# Fitting a helical minibinder to the surface of PyrR

The binder covers a stretch of helices and loops where hydrophobic side chains lie among charged residues and exposed backbone groups. This surface belongs to the bifunctional protein PyrR from an unclassified member of the Verrucomicrobiota.

Target sequence: MKHEPSTKTPESLAFSGEEASVVMDADDIRKAIRRIAHEIIEQNKDLKRLVIAGIPTRGKIIAQRIVSHIAEIEGVSPSLGVVDVSMHRDDLSTRARVSMLELTELPLDFDGRPLVLIDDVLFTGRSCRAAMDAVASFGRPSRIQLAALVDRGHRELPIRADFIGKNVPTATTDRIRVRFEQLDGVPDSVTLIRTSTPSR

Starting binder sequence: GRPPPTPEQNYNFRKQYLALTKRLKELAADPGSPYSELIDVAEQIIAVLRKQPPEVIERYVPIFEDILESLRKDQEELERALQ

This is the structural model for those sequences.
């Protein structure tokens, strides 16, 4: 059954033939990330060895926030890493493109340490599979767990997140847009965007 | 097949890769850095990657070869502009 947008329509997207609804506001996101941090603590006995790595760009922001919450709760910070699954190409000069790269960064003593991968939206599972392949290029963690702020369904691989912020039923043609103030310049939100059907 | 890299081999790879990629990004962010330095670091990254298993080479070398090609192209354009 398709998810129906809630009460906050119409938004500024009405001119494009798209309808948007807010699925998580800033408070919802904050609570979800803090809950995921507590769940990670419960399942990971040695926080000093734990590695939390974000899948760029928004997974990196979530990972940073999770590490901050764990440090506040337990007084010990896990290592923060980055696992790049692709490199974006655009019209920028070569210097600008290189300076903006989100390249893989993992601790030098990474081998044998537990890893939690952080992504913003879990969809088909292909980006998660690509992230696991990227990890294998750099070392061998003792295990990998997956966290996602949003699980939108439509998995094409046998991959499930160990920690989920919110399950959001979607059609395959829907879009999930995650925005963070520190990156996007607007309050944190998760919105579901679907194309309007032809008018009558 | 081929045995996987040892923890020591992975440690050394991560050390070299992180140092070189950090250096490349620092040079790229500094508009005063010469293209010759960027090119040299990109070449060193490729050399480090080429010592890795084939799947690592196939995944990462093309990325840095594309960067290297773009840097050489930009260097040539700058040299022509200074004539």
């Amino acid at each position: 059954m398709k998810h129906e947008p809630s009460t906050k329509t119409p938004e500024s997207l009405a001119f494009s033939g798209e309808e948007a609804s807010v699925v998580m506001d800033a408070d919802d996101i904050r609570k979800a990330i803090r809950r995921i941090a507590h769940e990670i603590i419960e399942q990971n006995k040695d926080l000093k060895r734990l590695v939390i790595a974000g899948i760029p760009t928004r997974g990196k922001i979530i990972a940073q926030r999770i590490v901050s919450h764990i440090a506040e709760i337990e007084g010990v910070s896990p290592s923060l890493g980055v696992v790049d699954v692709s490199m974006h190409r655009d019209d920028l000069s070569t210097r600008a493109r290189v300076s903006m790269l989100e390249l893989t960064e993992l601790p030098l003593d990474f081998d044998g340490r537990p890893l939690v991968l952080i992504d913003d939206v879990l969809f088909t599972g292909r980006s998660c599979r690509a992230a696991m392949d990227a990890v294998a290029s750099f070392g061998r963690p003792s295990r990998i767990q997956l966290a996602a702020l949003v699980d939108r369904g439509h998995r094409e691989l046998p991959i499930r997140a160990d920690f989920i912020g919110k399950n959001v039923p979607t059609a395959t043609t829907d879009r999930i847009r995650v925005r963070f103030e520190q990156l996007d310049g607007v309050p944190d939100s998760v919105t579901l965007i679907r194309t309007s059907t032809p008018s009558r | 097949g081929r045995p996987p890299p040892t923890p020591e081999q992975n440690y050394n790879f991560r050390k070299q890769y992180l140092a070189l990629t950090k250096r490349l990004k620092e040079l790229a962010a500094d508009p005063g850095s010469p293209y010759s330095e960027l090119i040299d670091v990109a070449e060193q990254i490729i050399a480090v990657l080429r010592k890795q298993p084939p799947e690592v080479i196939e995944r990462y070398v093309p990325i840095f070869e594309d960067i290297l090609e773009s840097l050489r192209k930009d260097q040539e354009e700058l040299e022509r502009a200074l004539q």

The binder has 83 residues and three helices; every residue numbered above 83 here is the target's. Helix 1 runs along the target from Asp111, past Phe138 and Leu103, to Arg95. The following loop and helix 2 also meet Arg95, while helix 3 reaches from Ser137 and Asp133 to Thr94.

All structures and binding effects here are computed, and experiments might show otherwise. Each round alters the reference, meaning the best design so far, and its substitutions carry forward only if they rank better.

## Helix 1 and the patch around Thr94

Round 1 puts methionine in place of Leu18 and glycine in place of Leu24. The pair is predicted to diminish binding. Leu18 touches the target's Glu105, and methionine extends this to Thr104, Leu106 and Phe138. Glycine, however, gives up Leu24's packing against Val98, and the binder shifts, losing the contacts of Pro7 and Asn10 with Asp111. Glycine may loosen the helix, but the two effects cannot be separated.

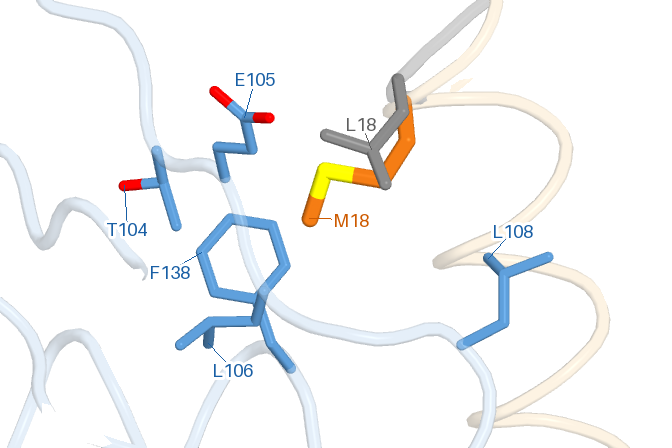
Methionine (orange) in place of Leu18 (gray), with target residues including Glu105, Leu106 and Phe138 in blue. Here and below, any dashes link polar atoms that lie close in one sampled model; only those that persist from model to model count as bonds in the text.

Round 2 tries tyrosine in place of Asp74, and the design ranks worse. Aspartate on helix 3 forms a hydrogen bond with the target's Thr94, whereas tyrosine finds no lasting partner. The distant Pro7 and Asn10 also let go of Asp111, so the cost may not be purely local.

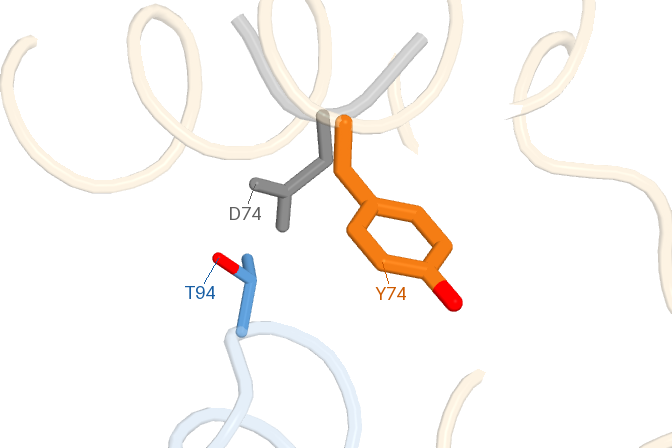
Tyrosine in place of Asp74, beside the target's Thr94.

With threonine in place of Asn10 and tyrosine in place of Ala28, round 3 is far less likely to bind, by the model. In the reference, Asn10 hydrogen-bonds to the target's Asp111, and Ala28 nestles against Arg95, Val98 and Ser99. The variant cannot be placed reliably, so a broken bond and a crowded ring are only possible explanations.

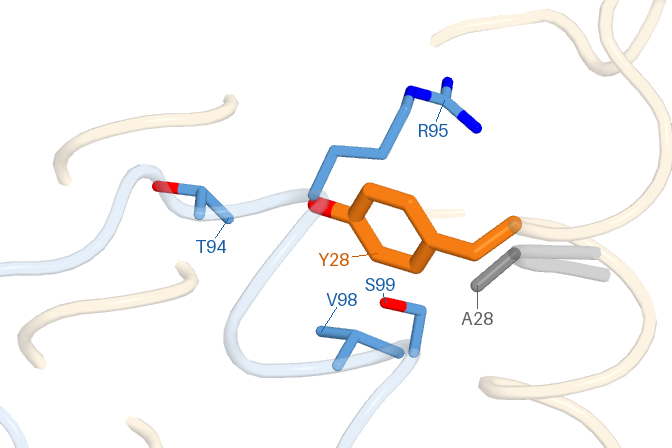
Tyrosine in place of Ala28, with the target's Arg95, Val98 and Ser99.

Round 4 tests serine in place of Asn10 alone. It ranks far worse. Serine only grazes the target's Asp111 and Gly139, and the binder's Arg14 loses its hydrogen bond to the Pro107 backbone. Although polar, serine is probably too short to do the work of asparagine's amide.

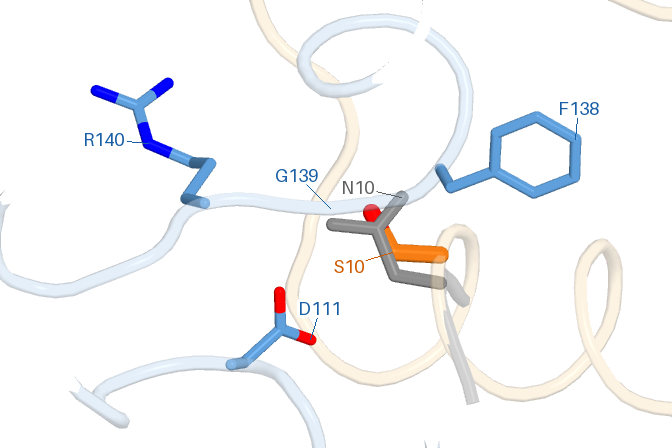
Serine in place of Asn10, near the target's Asp111, Phe138 and Gly139.

In round 5, aspartate in place of Ala28 is predicted to diminish binding sharply. Aspartate keeps the contact with the target's Val98 and hydrogen-bonds to the Ser99 backbone, but no longer rests against Arg95. The backbone of the binder's Leu27 loses its bond to Arg95 too. A nearby positive charge does not guarantee a salt bridge, and this site seems to suit a small, nonpolar group.

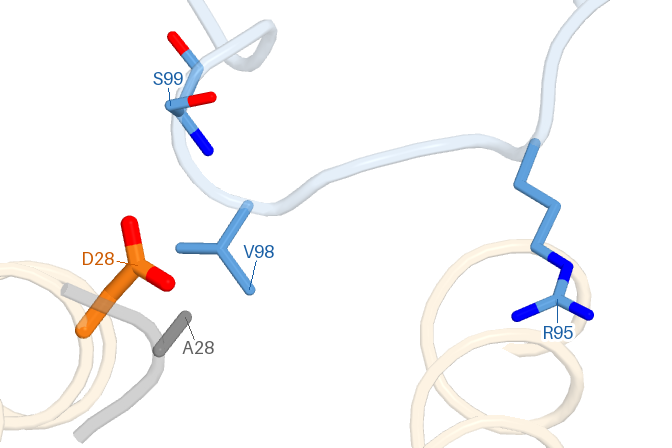
Aspartate in place of Ala28, among the target's Arg95, Val98 and Ser99.

## Packing around Leu108, Arg95 and Phe138

Round 6 combines isoleucine in place of Tyr11 with lysine in place of Leu38, and ranks far worse. Tyr11 normally lies against the target's Leu108, and Leu38 on helix 2 against Arg95. No dependable arrangement emerges for the variant. Lost aromatic packing or repulsion between lysine and Arg95 could contribute.

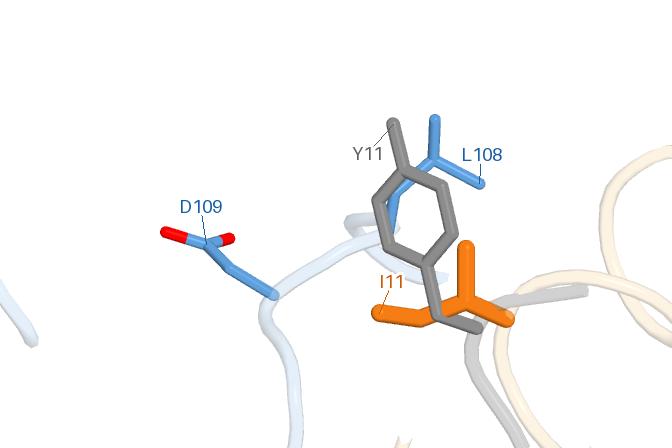
Isoleucine in place of Tyr11, by the target's Leu108 and Asp109.

Round 7 brings phenylalanine in place of both Tyr17 and Leu71. By the model, this design is less likely to bind. Phe17 keeps the target's Phe138 and adds Leu103, while Phe71 keeps Thr94 and adds Arg95 and Val98. Elsewhere, Leu27 loses its backbone bond to Arg95, and Arg59 and Tyr60 lose packing against Asp133 and Ser137, respectively. Those losses may outweigh the local gains.

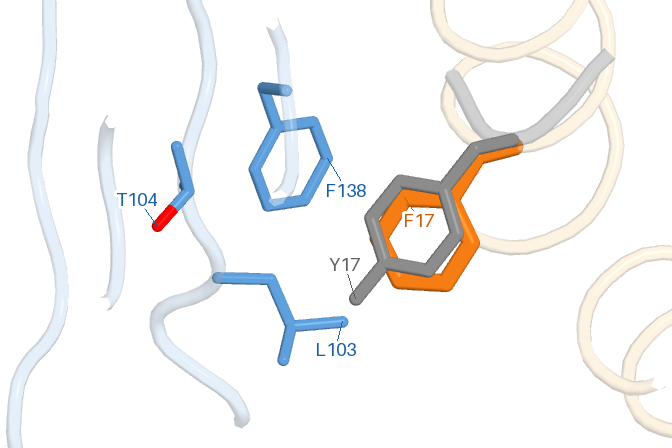
Phenylalanine in place of Tyr17, with the target's Leu103, Thr104 and Phe138.

## Helix 3, from Asp133 to Arg97

Tyrosine in place of Arg59, in round 8, ranks far worse. Arginine lies along the target's Asp133 and Ala134 and hydrogen-bonds to the Ala130 backbone. Tyrosine retains only the Asp133 contact, and new hydrogen bonds from the binder's Tyr60 do not rescue it. A long, positive side chain probably suits this acidic spot better.

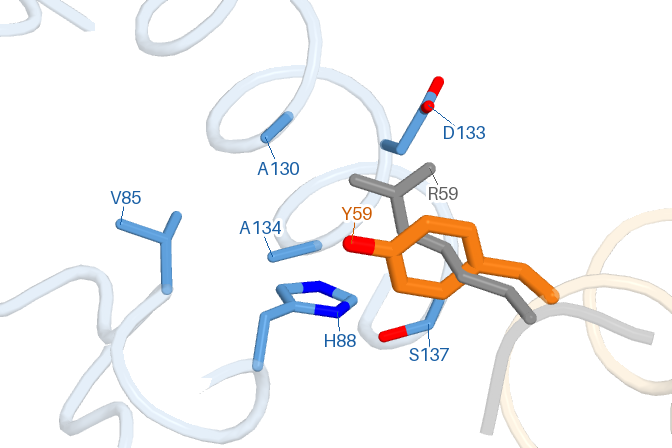
Tyrosine in place of Arg59, near the target's Ala130, Asp133 and Ala134.

Round 9 puts valine in place of Arg59, and the model finds binding much less likely. The complex is too uncertain to read new contacts from. Valine lacks arginine's reach and charge, which fits the previous round's interpretation.

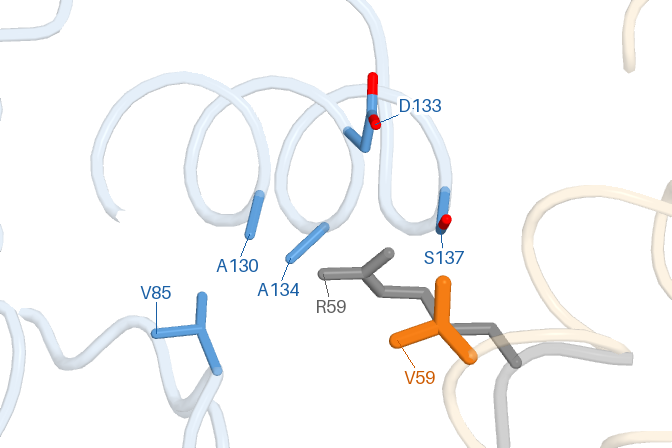
Valine in place of Arg59, with the target's Ala130, Asp133 and Ser137.

Round 10 pairs leucine in place of Tyr35 with arginine in place of Ser70. Together they are predicted to diminish binding. Leucine hardly reaches the target's Arg95, which tyrosine packs against. Arg70 preserves serine's contact with Thr94 but brings a positive charge close to Arg97. Either change could be costly, and the starting design remains the reference.

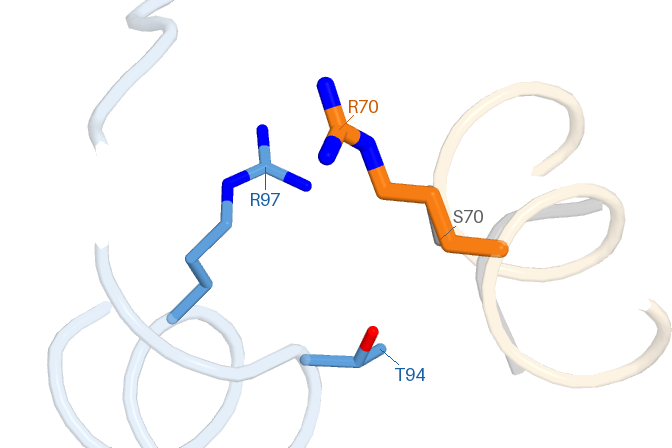
Arginine in place of Ser70, beside the target's Thr94 and Arg97.

## The Asp111 loop and the contacts of helix 3

In round 11, isoleucine in place of Arg14 and asparagine in place of Ala29 leave the ranking essentially unchanged, so neither is kept. Arg14 forms a salt bridge with the target's Asp111 and hydrogen-bonds to the backbones of Pro107, Leu108 and Phe138. Isoleucine retains only packing against Leu108 and Phe138. Meanwhile, Asn29 hydrogen-bonds to Ser99, which alanine merely brushes. The gain may offset the loss, or Arg14 may matter less than its contacts suggest.

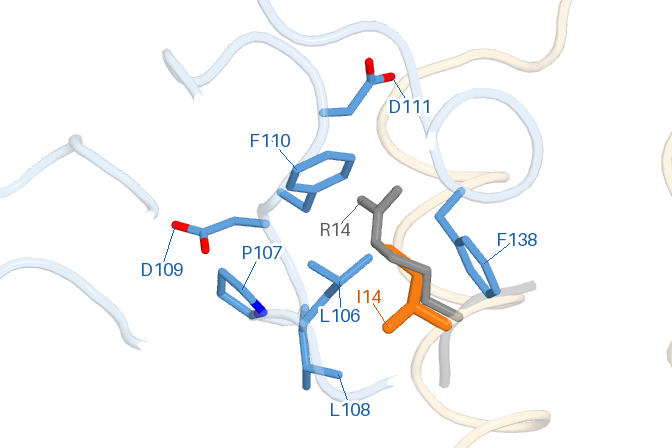
Isoleucine in place of Arg14, with the target's Pro107, Leu108, Asp111 and Phe138.

Round 12 introduces glycine in place of Ser70 and phenylalanine in place of Leu71. The design ranks better and becomes the reference. Glycine nearly loses touch with the target's Thr94, and Asp74's hydrogen bond to it disappears, but Phe71 covers Val98 as well as Thr94. Broader hydrophobic packing is a plausible benefit. Still, Phe71 also appears in round 7, which ranks worse, and neither substitution is tested alone, so the credit belongs to the pair.

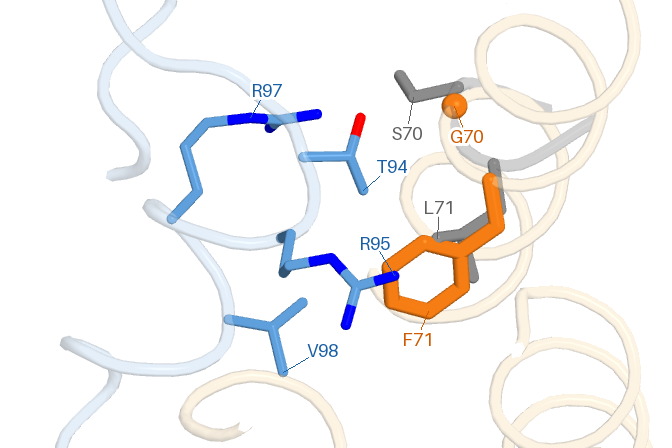
Glycine in place of Ser70 and phenylalanine in place of Leu71, by the target's Thr94, Arg97 and Val98.

Round 13 tries leucine in place of Arg59, which is predicted to diminish binding greatly. In the new reference, Arg59 forms a salt bridge with the target's Asp133. Leucine only skims Ala134 and Ser137, and Pro7 and Asn10 lose hold of Asp111. Since leucine favors helices, missing charge and reach are likelier explanations than a weakened helix.

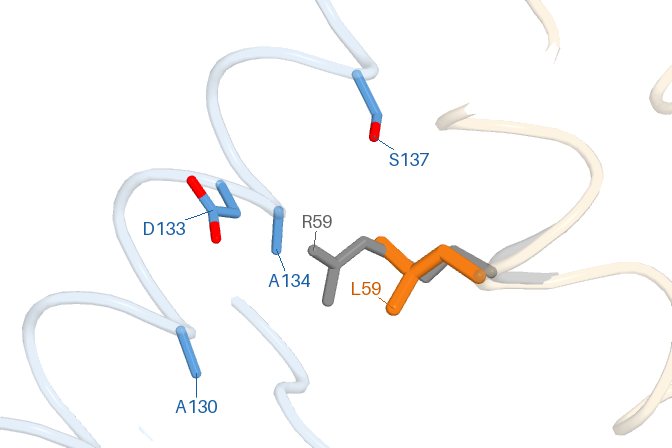
Leucine in place of Arg59, near the target's Asp133, Ala134 and Ser137.

## The Leu101 to Leu106 loop and the periphery

With tyrosine in place of Lys25 and glutamine in place of Ala28, round 14 ranks worse. Tyrosine keeps lysine's packing and backbone bond at the target's Leu101 and adds both at Leu103. Glutamine preserves alanine's contacts and bonds to the Arg95 backbone. These gains do not explain the outcome. The cost may lie elsewhere, as the binder's Ser33 loses a hydrogen bond to Arg95 and its Asp66 approaches the like-charged Asp90.

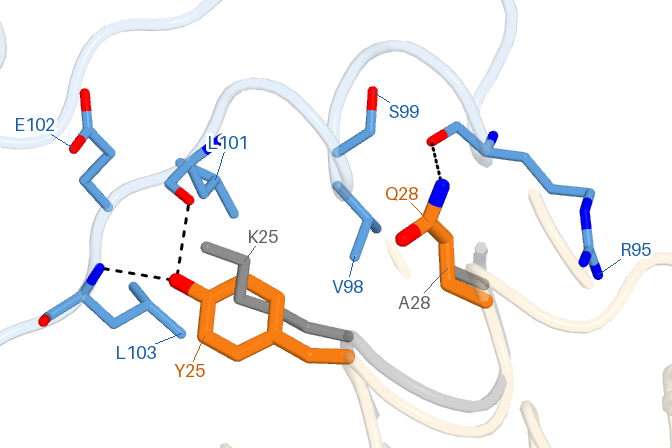
Tyrosine in place of Lys25 and glutamine in place of Ala28, with the target's Arg95, Leu101 and Leu103.

Histidine in place of Leu18, in round 15, is predicted to boost binding and joins the reference. Like leucine, it rests against the target's Glu105, but it also hydrogen-bonds to the Leu106 backbone. That bond seems to outweigh the packing lost between Asn10 and Gly139 and between Arg14 and Phe138. A polar ring can satisfy exposed backbone in a way that leucine, or the methionine of round 1, generally does not.

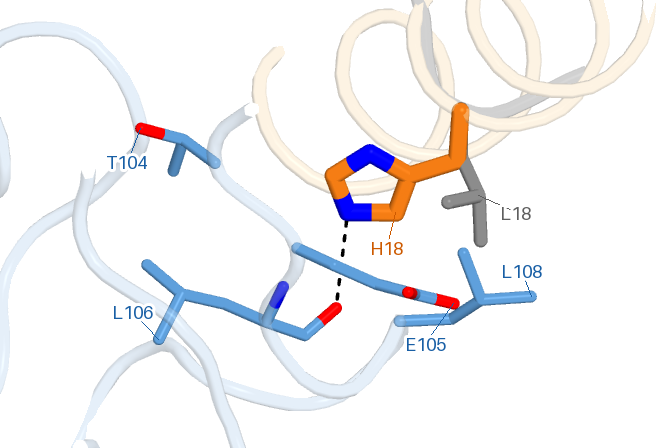
Histidine in place of Leu18, beside the target's Thr104, Glu105 and Leu106.

Round 16 puts glutamate in place of Ala81, and the design ranks about level with the reference, which stays. Neither side chain makes lasting contact with the target from this end of helix 3, which probably explains the indifference.

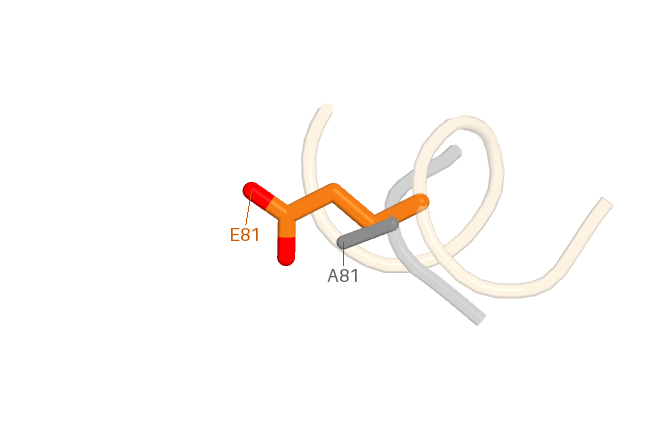
Glutamate in place of Ala81, with no target residue close enough to draw.

## The interface as a whole

The best design carries histidine in place of Leu18, glycine in place of Ser70 and phenylalanine in place of Leu71. It ranks far better than the start, and its interface is predicted with confidence.

Final binder sequence: GRPPPTPEQNYNFRKQYHALTKRLKELAADPGSPYSELIDVAEQIIAVLRKQPPEVIERYVPIFEDILEGFRKDQEELERALQ

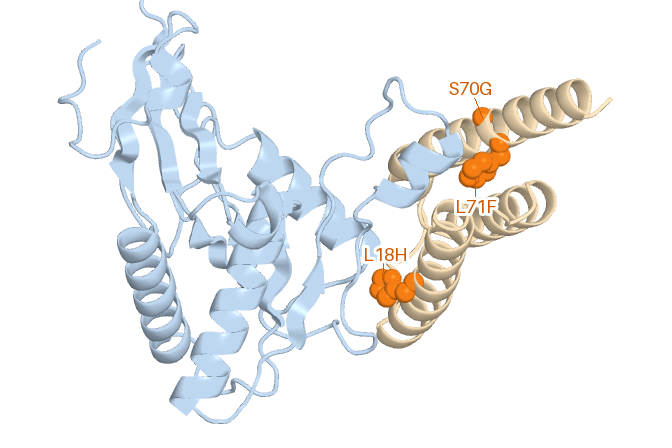
The final complex, with the target pale blue, the binder pale orange and side chains that differ from the start as orange spheres.

The predictions favor a binder with well-placed polar anchors: an amide at position 10 for the target's Asp111, histidine at 18 for the Leu106 backbone, and arginine at 59 for Asp133. Hydrophobic packing accompanies them, with the binder's Phe13, Tyr17 and Tyr60 against Phe138, and Leu24 and Ile67 against Val98, though none of these is tested alone. Near the target's Thr94 to Ser99, the model prefers a small alanine at 28, and phenylalanine at 71 together with glycine at 70.

The clearest things to avoid are a shorter side chain at 10, an uncharged one at 59 and an acidic one at 28. Paired substitutions also caution, less firmly, against bulk at 28, glycine at 24 and positive charges facing the target's Arg95 or Arg97.